# Minibinder variants against a thioredoxin domain-containing protein

The target was a thioredoxin domain-containing protein from Saccharomycetales.

Target sequence: MSDFNDKFPTNVNPLYIPLKSSDTSLLSGGDPQELDLAKLFPGETVVFTAAPGAFTPTCTQAHIPDYLKHEKQLKDKGVARVIILCQNDAFVMNAWAKAEGYNADENYFVFASDPNLGISSQLGSDYTLNLKDKGLGERTSRWAAIVKDGKIQFLGAEPDGKYGNVVGINHILKRI

Starting binder sequence: GIDLDEFDFRALIEAILEDNYELEYAYRDYFYDNATPEEGQAFSTFLRRLRRYKKQGESLEAFEELAEKFRAYLRELQQ

Predicted starting complex, target first:
């Protein structure tokens, strides 16, 4: 039988710096480490939400805050982790988490780098953006995924790049 | 579960080929709204393959053949 059971890639891991509630400074943090997806995925539901860039207006003011304020609803749906993914390096992502007001020892929201776009590029050409004309280089597109037991349950990118119904938290909550 | 006799796979394919995102996403939402988790997972794979076929310039016959394989896969899941 033909299969239709694509798995989310685990050959490239997001990079992040764990948050500590005792360290609120944007000027400090630990060292980057890998989030081991192959260890995370078995038996779990994981949500990815990717944005073109840390500290950019829509990502900072709408997309990510919307997810952060729905932590309870995501947990109620059985989501083990929410991975916020950008092309930016892990140091920028760590500072961005603190700037968004998220600084929890649990690290339920993992503000992570997609190293060299190694994750997004494997999903397909719709999942990266060329923003060289804006001086931003190559970035993730605005996309979201629901991964259950390592399998792609849902995957979509905003066709116009705006924070809208494809990656919107209410739509993602509906698909879990 | 999705009703395989009622879902218009050709219309979805045409919406994708024409870059009619509003219509494409209406068909996608309808599928997911009526699918079991397993059917939704399979549909997400199907959509990725349709987009790959589009990027590769595959023939309409190739798209229709892929949809036929997907429909057959879903029938087995529904048993």
């Amino acid at each position: 039988m033909s299969d239709f059971n694509d798995k989310f890639p685990t050959n490239v891991n997001p990079l992040y710096i764990p948050l500590k509630s005792s360290d609120t400074s944007l000027l400090s943090g630990g060292d980057p480490q890998e989030l081991d997806l192959a260890k995370l995925f078995p038996g779990e539901t994981v949500v990815f939400t990717a944005a073109p860039g840390a500290f950019t207006p829509t990502c900072t003011q709408a997309h990510i805050p919307d997810y952060l304020k729905h932590e309870k609803q995501l947990k109620d749906k059985g989501v083990a982790r929410v991975i916020i993914l950008c092309q930016n390096d892990a140091f920028v992502m760590n500072a961005w988490a603190k700037a968004e007001g998220y600084n929890a020892d649990e690290n339920y929201f993992v503000f992570a780098s997609d190293p060299n776009l190694g994750i997004s590029s494997q999903l397909g050409s719709d999942y990266t953006l060329n923003l060289k004309d804006k001086g931003l280089g190559e970035r993730t597109s605005r996309w979201a995924a629901i991964v259950k037991d390592g399998k792609i349950q849902f995957l979509g990118a905003e066709p116009d790049g705006k924070y809208g119904n494809v990656v919107g938290i209410n739509h993602i909550l509906k698909r879990i | 579960g999705i009703d395989l006799d009622e879902f218009d796979f050709r219309a979805l394919i045409e919406a994708i080929l024409e870059d009619n995102y509003e219509l494409e996403y209406a068909y996608r939402d309808y599928f997911y709204d009526n699918a079991t988790p397993e059917e939704g997972q399979a549909f997400s794979t199907f959509l990725r393959r349709l987009r790959r076929y589009k990027k590769q310039g595959e023939s309409l016959e190739a798209f229709e053949e892929l949809a036929e394989k997907f429909r057959a896969y879903l029938r087995e899941l529904q048993q």

All structures were generated by a model and all effects on binding were predicted from them, not measured.

## 1. Y21V, R49N, Y73T

With Y21V, R49N and Y73T, the modelled interaction got much weaker. R49, on binder helix 3, had formed salt bridges with target D3 and D6, hydrogen-bonded to the D3 backbone and packed against F4; neutral asparagine only grazed D3 and F4. On helix 4, Y73 had covered target M1 through F4, whereas threonine reached only F4. V21 kept the contact with target P159, so the loosened grip on the target's N-terminus was the likelier cause.

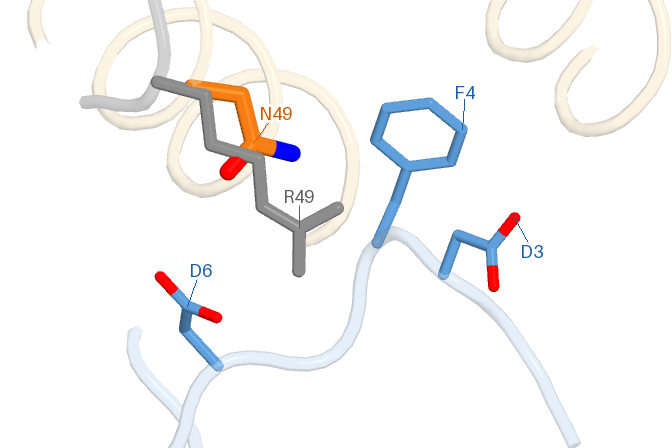
R49N beside target D3, F4 and D6, with the old side chain gray, the new one orange and target residues blue. The close-ups each come from a single predicted structure, whose polar contacts are dashed; the text counts only contacts that most of the models share.

## 2. F46K, L66F, E76M

The variant carrying F46K, L66F and E76M ranked far worse than the incumbent, still the starting design. The model could not place it reliably, so its contacts were unknown. Binder F46 and L66 had both packed around target F4, and E76 against M1. A charged lysine and a bulkier ring may have spoiled the hydrophobic seat for F4.

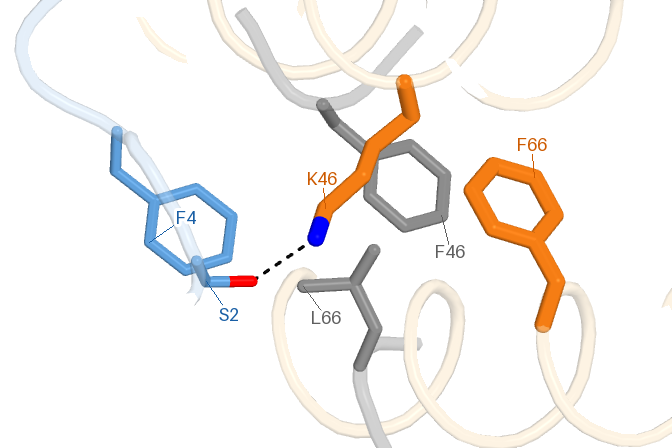
F46K and L66F with target S2 and F4.

## 3. Y32M, D33N, F70N

Y32M, D33N and F70N sharply reduced predicted binding and left no trustworthy pose. On binder helix 2, Y32 had lain against target F154 and R175, while D33 had paired with K174 and R175. Binder F70 had been another partner of target F4. Aromatic rings and a complementary charge went together, and their costs could not be separated.

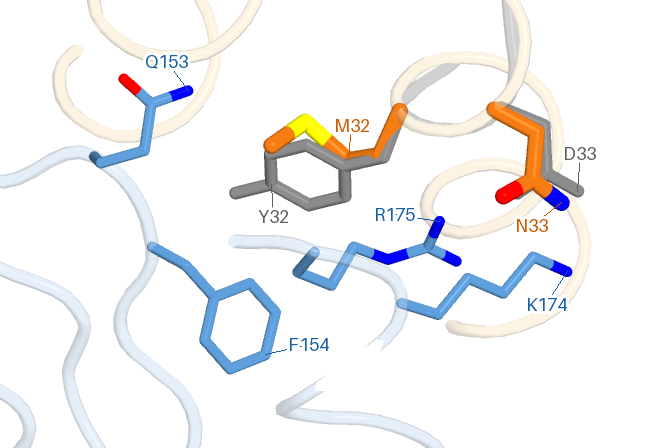
Y32M and D33N laid onto the earlier design's pose, near target F154, K174 and R175.

## 4. Y21E, F46V, R49Q

The predicted effect of Y21E, F46V and R49Q was strongly negative. Binder E21 still met target P159, and V46 still met F4, though valine offers less surface than phenylalanine. Q49 also packed on F4 but lost arginine's salt bridges and backbone hydrogen bond. A long polar side chain apparently could not stand in for a positive charge beside the target's aspartates.

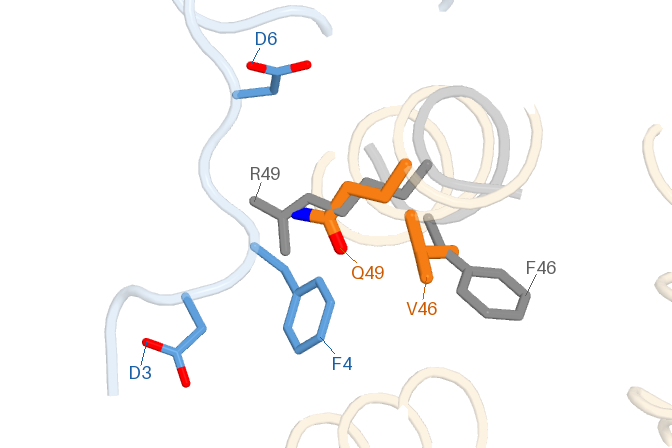
R49Q and F46V near target D3, F4 and D6.

## 5. D29E, R49V, K69Q

Combining D29E, R49V and K69Q gave a variant that ranked worse. The longer E29 on binder helix 2 kept the salt bridge to target R175 and added packing and a hydrogen bond with H171. V49, however, had no lasting contact with the target, and position 69 remained marginal. Losing R49 plausibly outweighed anything the glutamate offered.

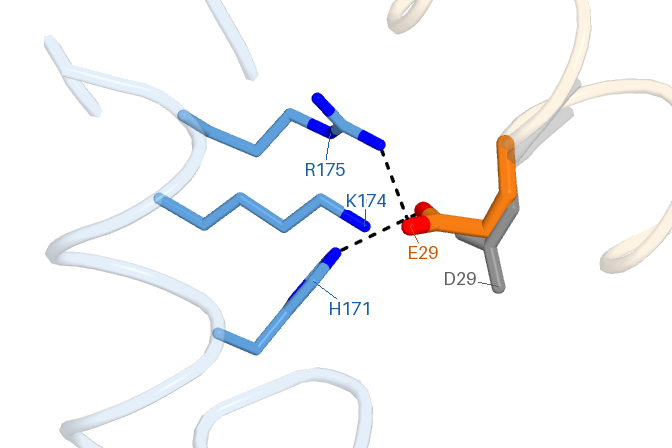
D29E with target H171, K174 and R175.

## 6. D33E, F70L, Y73F

After D33E, F70L and Y73F, predicted binding was greatly reduced. Binder E33 kept its charge but lost the salt bridges to target K174 and R175, suggesting that the shorter aspartate suited the spacing. L70 and F73 still packed against target F4, but F73 no longer covered M1 through D3, and binder R49 came away from F4. Even conservative mutations were costly in this combination.

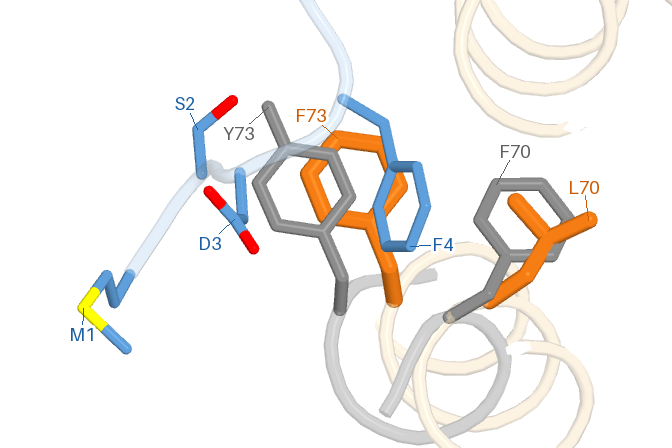
Y73F and F70L beside target M1, S2, D3 and F4.

## 7. Y25I, K55I, E76D

The modelled interaction got weaker with Y25I, K55I and E76D. On binder helix 2, isoleucine packed against target P159 and V166 but could not replace the hydrogen bond from Y25 to the A157 backbone. Binder I55 hardly reached target S125, and D76 let go of M1. Each side chain was shorter than before, and these small losses may have added up.

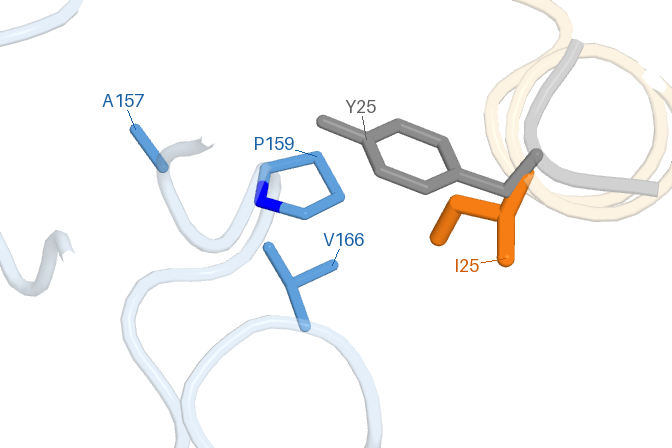
Y25I near target A157, P159 and V166.

## 8. D29E, P37E, Q41A

D29E, P37E and Q41A improved predicted binding, and this variant became the incumbent. Binder E29 again engaged target H171 as well as R175. Early in helix 3, E37 kept proline's backbone hydrogen bond to target Q153 and added packing and a salt bridge with K148. A41 stayed against Q153 but gave up K151.

Elsewhere, binder Y25 and R28 lost their hydrogen bonds to the target backbone, while Y25 gained packing on target N165 and K69 on F4. Better pairing with the target's basic side chains was a reasonable explanation, though no mutation was isolated.

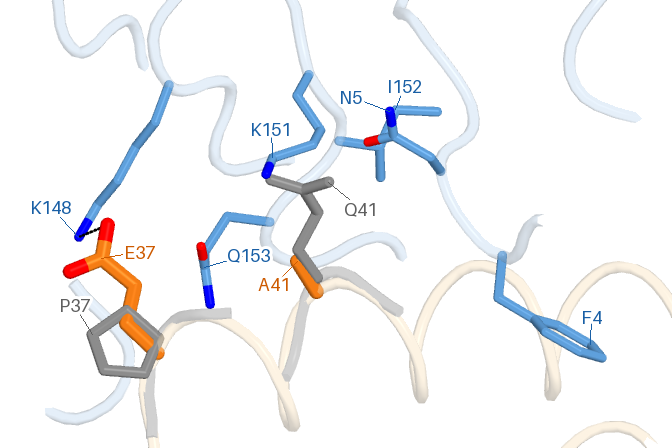
Q41A and P37E with target K148, K151 and Q153.

## 9. A42M, R49N, K55T

Against the new incumbent, A42M, R49N and K55T had a negative predicted effect. Binder M42 packed on target F4, which alanine had only brushed, and T55 hydrogen-bonded to S125. N49 lost the D6 salt bridge and the hydrogen bond to the D3 backbone. The added contacts seemingly did not make up for the arginine.

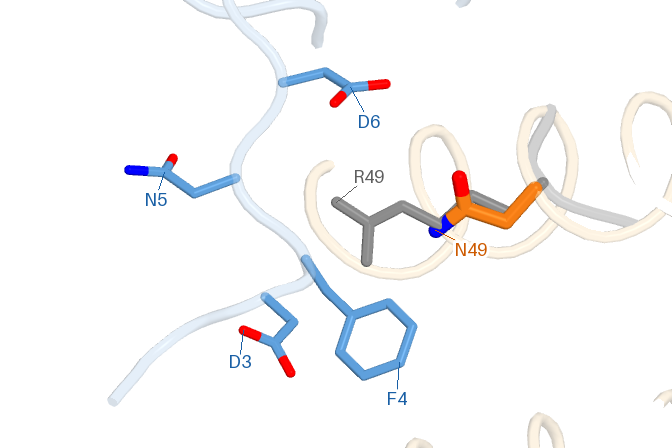
R49N near target D3, F4 and D6.

## 10. E29I, F46K, K69F

With E29I, F46K and K69F, the design ranked far worse, and its placement on the target was uncertain. Isoleucine could supply neither the salt bridge from binder E29 to target R175 nor the hydrogen bond to H171. Binder F46 and K69 had both packed on target F4. Both variants containing F46K lacked a reliable pose, consistent with a need for a nonpolar residue there, although each carried other mutations.

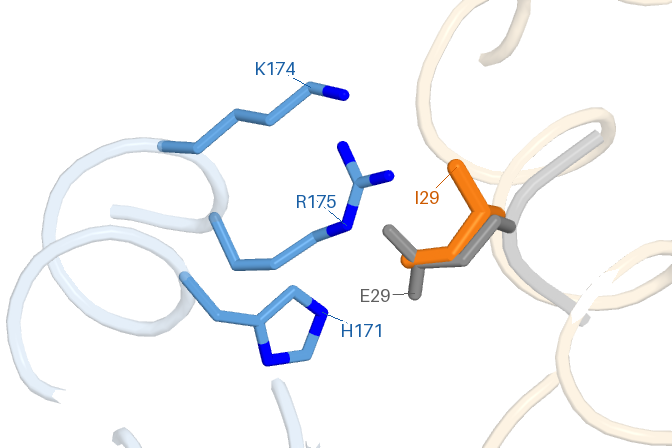
E29I laid onto the earlier design's pose, beside target H171, K174 and R175.

## 11. Y21I, A41Y, R48V

Y21I, A41Y and R48V made the modelled interaction much weaker. Binder I21 stayed on target P159, and Y41 spread across K148 and K151 through Q153, but binder E37 lost its backbone hydrogen bond to Q153. R48, on helix 3, had paired with target D6 and hydrogen-bonded to the Q122 and L123 backbones; valine could do neither. Binder E24 also ended up near the like-charged target D126. The extra packing probably could not offset these polar penalties.

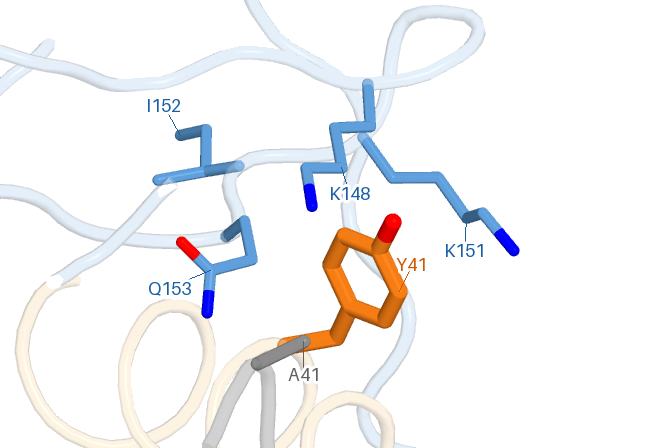
A41Y against target K148, K151, I152 and Q153.

## 12. E29H, E37D, R51V

Predicted binding fell with E29H, E37D and R51V. Binder H29 packed against target N165, abandoning H171 and R175, and V51 lost arginine's salt bridge to target D126. Binder D37 preserved the K148 salt bridge and Q153 backbone hydrogen bond, though not the packing on K148. The broken charge pairs at 29 and 51 looked the more likely causes.

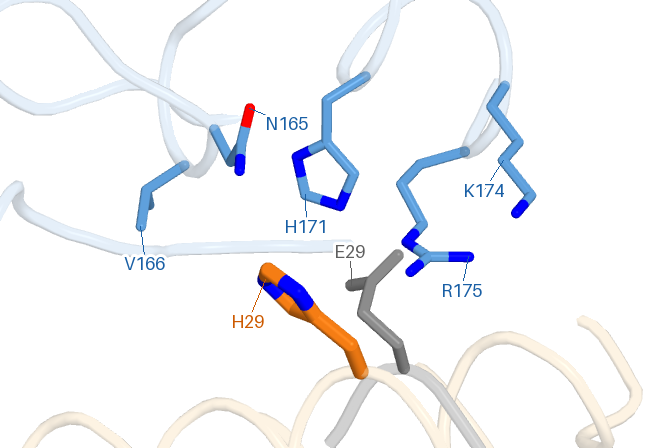
E29H with target N165, H171 and R175.

## 13. A42P, R49Y, E76N

The combination of A42P, R49Y and E76N was strongly negative for predicted binding. Binder P42 and Y49 both packed on target F4, but the salt bridge from 49 to D6 was gone, as was the hydrogen bond from binder R48 to the Q122 backbone. N76 lost target M1. An aromatic ring did not appear to replace the charge at 49, and proline may also have strained helix 3.

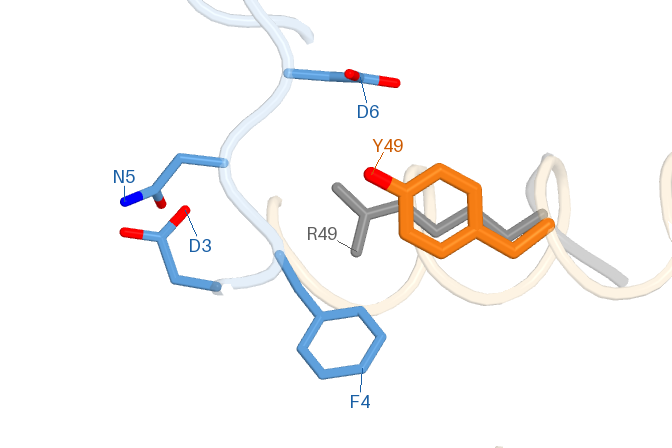
R49Y beside target D3, F4 and D6.

## 14. R28T, E29D, A41Q

R28T, E29D and A41Q left predicted binding essentially unchanged, and the incumbent stayed. Binder R28 had only skimmed target F154 through G156, so threonine had little to lose. D29 kept R175 but released H171, while Q41 packed on K151 and hydrogen-bonded to Q153. Binder R51 lost its salt bridge to target D126. Restoring the starting residues at 29 and 41 cost little overall, hinting that E37 mattered in variant 8, though gains and losses here could have cancelled.

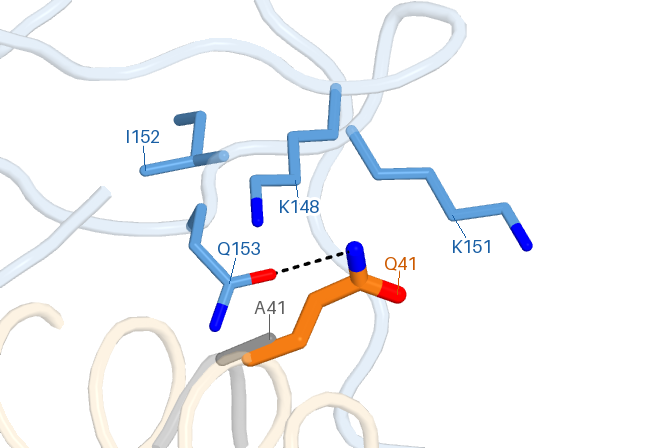
A41Q near target K151 and Q153.

## 15. T45I, R51L, E76L

A variant with T45I, R51L and E76L ranked far below the incumbent. On binder helix 3, I45 kept the packing on target F4 and D6 and added I152, but lacked the hydroxyl with which threonine could bond to the D6 backbone. L51 lost the D126 salt bridge, L76 lost M1, and binder S44 no longer bonded to the Q153 backbone. Trading polar links for hydrophobic bulk seemed to suit this surface poorly.

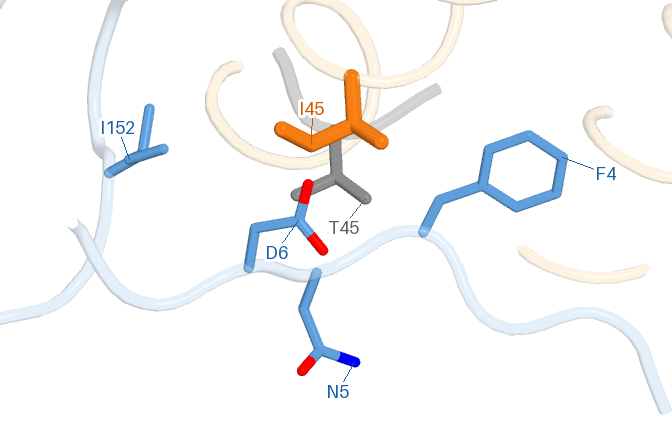
T45I with target F4, D6 and I152.

## 16. E29Y, T45K, R48I

E29Y, T45K and R48I greatly reduced predicted binding, and no dependable pose emerged. Binder E29 had held target H171 and R175, while T45 and R48 had both engaged D6. The mutations removed the charges at 29 and 48 and put a long lysine where a compact threonine had fitted against target F4. Any of these could have contributed.

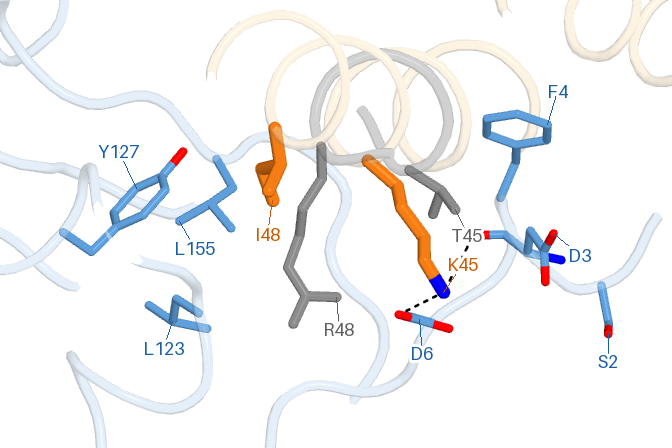
T45K and R48I near target F4, D6, L123 and L155.

## 17. E29P, R49P, E76V

The modelled interaction became far weaker with E29P, R49P and E76V, and the binder's position was unresolved. The replaced residues had contacted target H171 and R175, D3 through F4 and D6, and M1, respectively. Besides removing charges, the prolines fell within binder helices 2 and 3, where their missing backbone NH could have disrupted the fold.

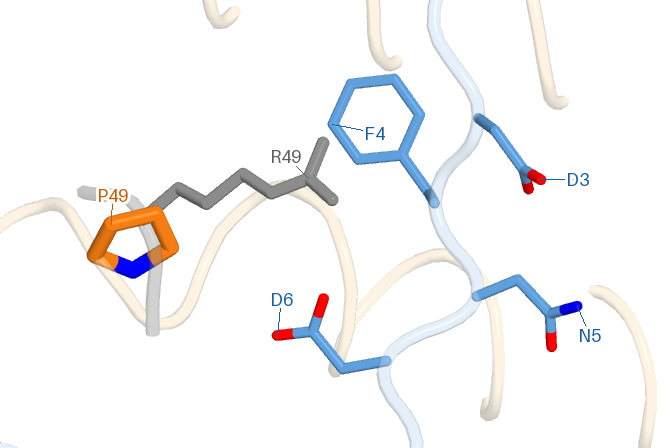
R49P laid onto the earlier design's pose, near target D3, F4 and D6.

## 18. Y21H, S44T, R52A

With Y21H, S44T and R52A, the design ranked better and became the incumbent. On binder helix 3, T44 kept serine's hydrogen bond to the target Q153 backbone and, with its extra methyl group, packed along the strand at Q153, F154 and L155. H21 still rested on target P159, and position 52 had no persistent target contact before or after. Binder R49 and K69 stopped packing on target F4. S44T offered the clearest structural explanation, but it was not tested alone.

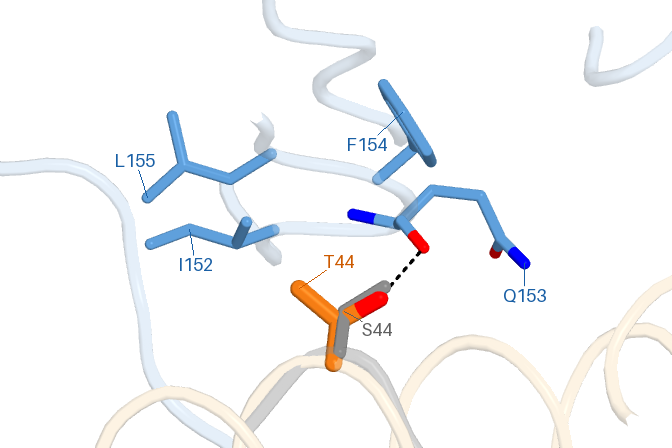
S44T against target Q153, F154 and L155.

## The best design and what the target favors

Variant 18 was the best overall, ranking above the start with a confidently modelled interface. It carried D29E, P37E and Q41A from variant 8, plus Y21H, S44T and R52A.

Final binder sequence: GIDLDEFDFRALIEAILEDNHELEYAYREYFYDNATEEEGAAFTTFLRRLRAYKKQGESLEAFEELAEKFRAYLRELQQ

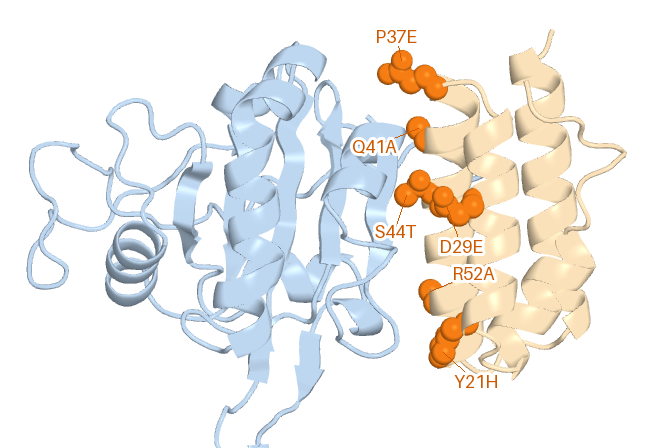
The whole final complex, with the target pale blue, the binder pale orange and side chains that differ from the start as orange spheres.

Because mutations always came in groups, the preferences at single positions remained inferences. The predictions favored a hydrophobic and aromatic seat for target F4, built from binder F46, L66, F70 and Y73. Next to it, they favored T45 bonding to the target D6 backbone and arginines at 48 and 49 pairing with its side chain, with R51 facing target D126. Every variant that replaced one of these arginines ranked worse.

Opposite the target's basic residues, the predictions favored acids: glutamate or aspartate at binder 29 for R175, aspartate at 33 for K174 and R175, and glutamate at 37 for K148. Binder Y32 covered target F154 and R175, and Y25 lay on N165 and V166. Along the target strand at Q153 to L155, threonine at 44 combined a hydrogen bond with packing. Binder positions 28 and 52 appeared tolerant, 21 accepted histidine, and 41 accepted alanine or glutamine.

The predictions disfavored lysine beside target F4 at binder 45 or 46, new prolines within the helices, and above all exchanging a salt bridge or a hydrogen bond to the target backbone for hydrophobic packing alone.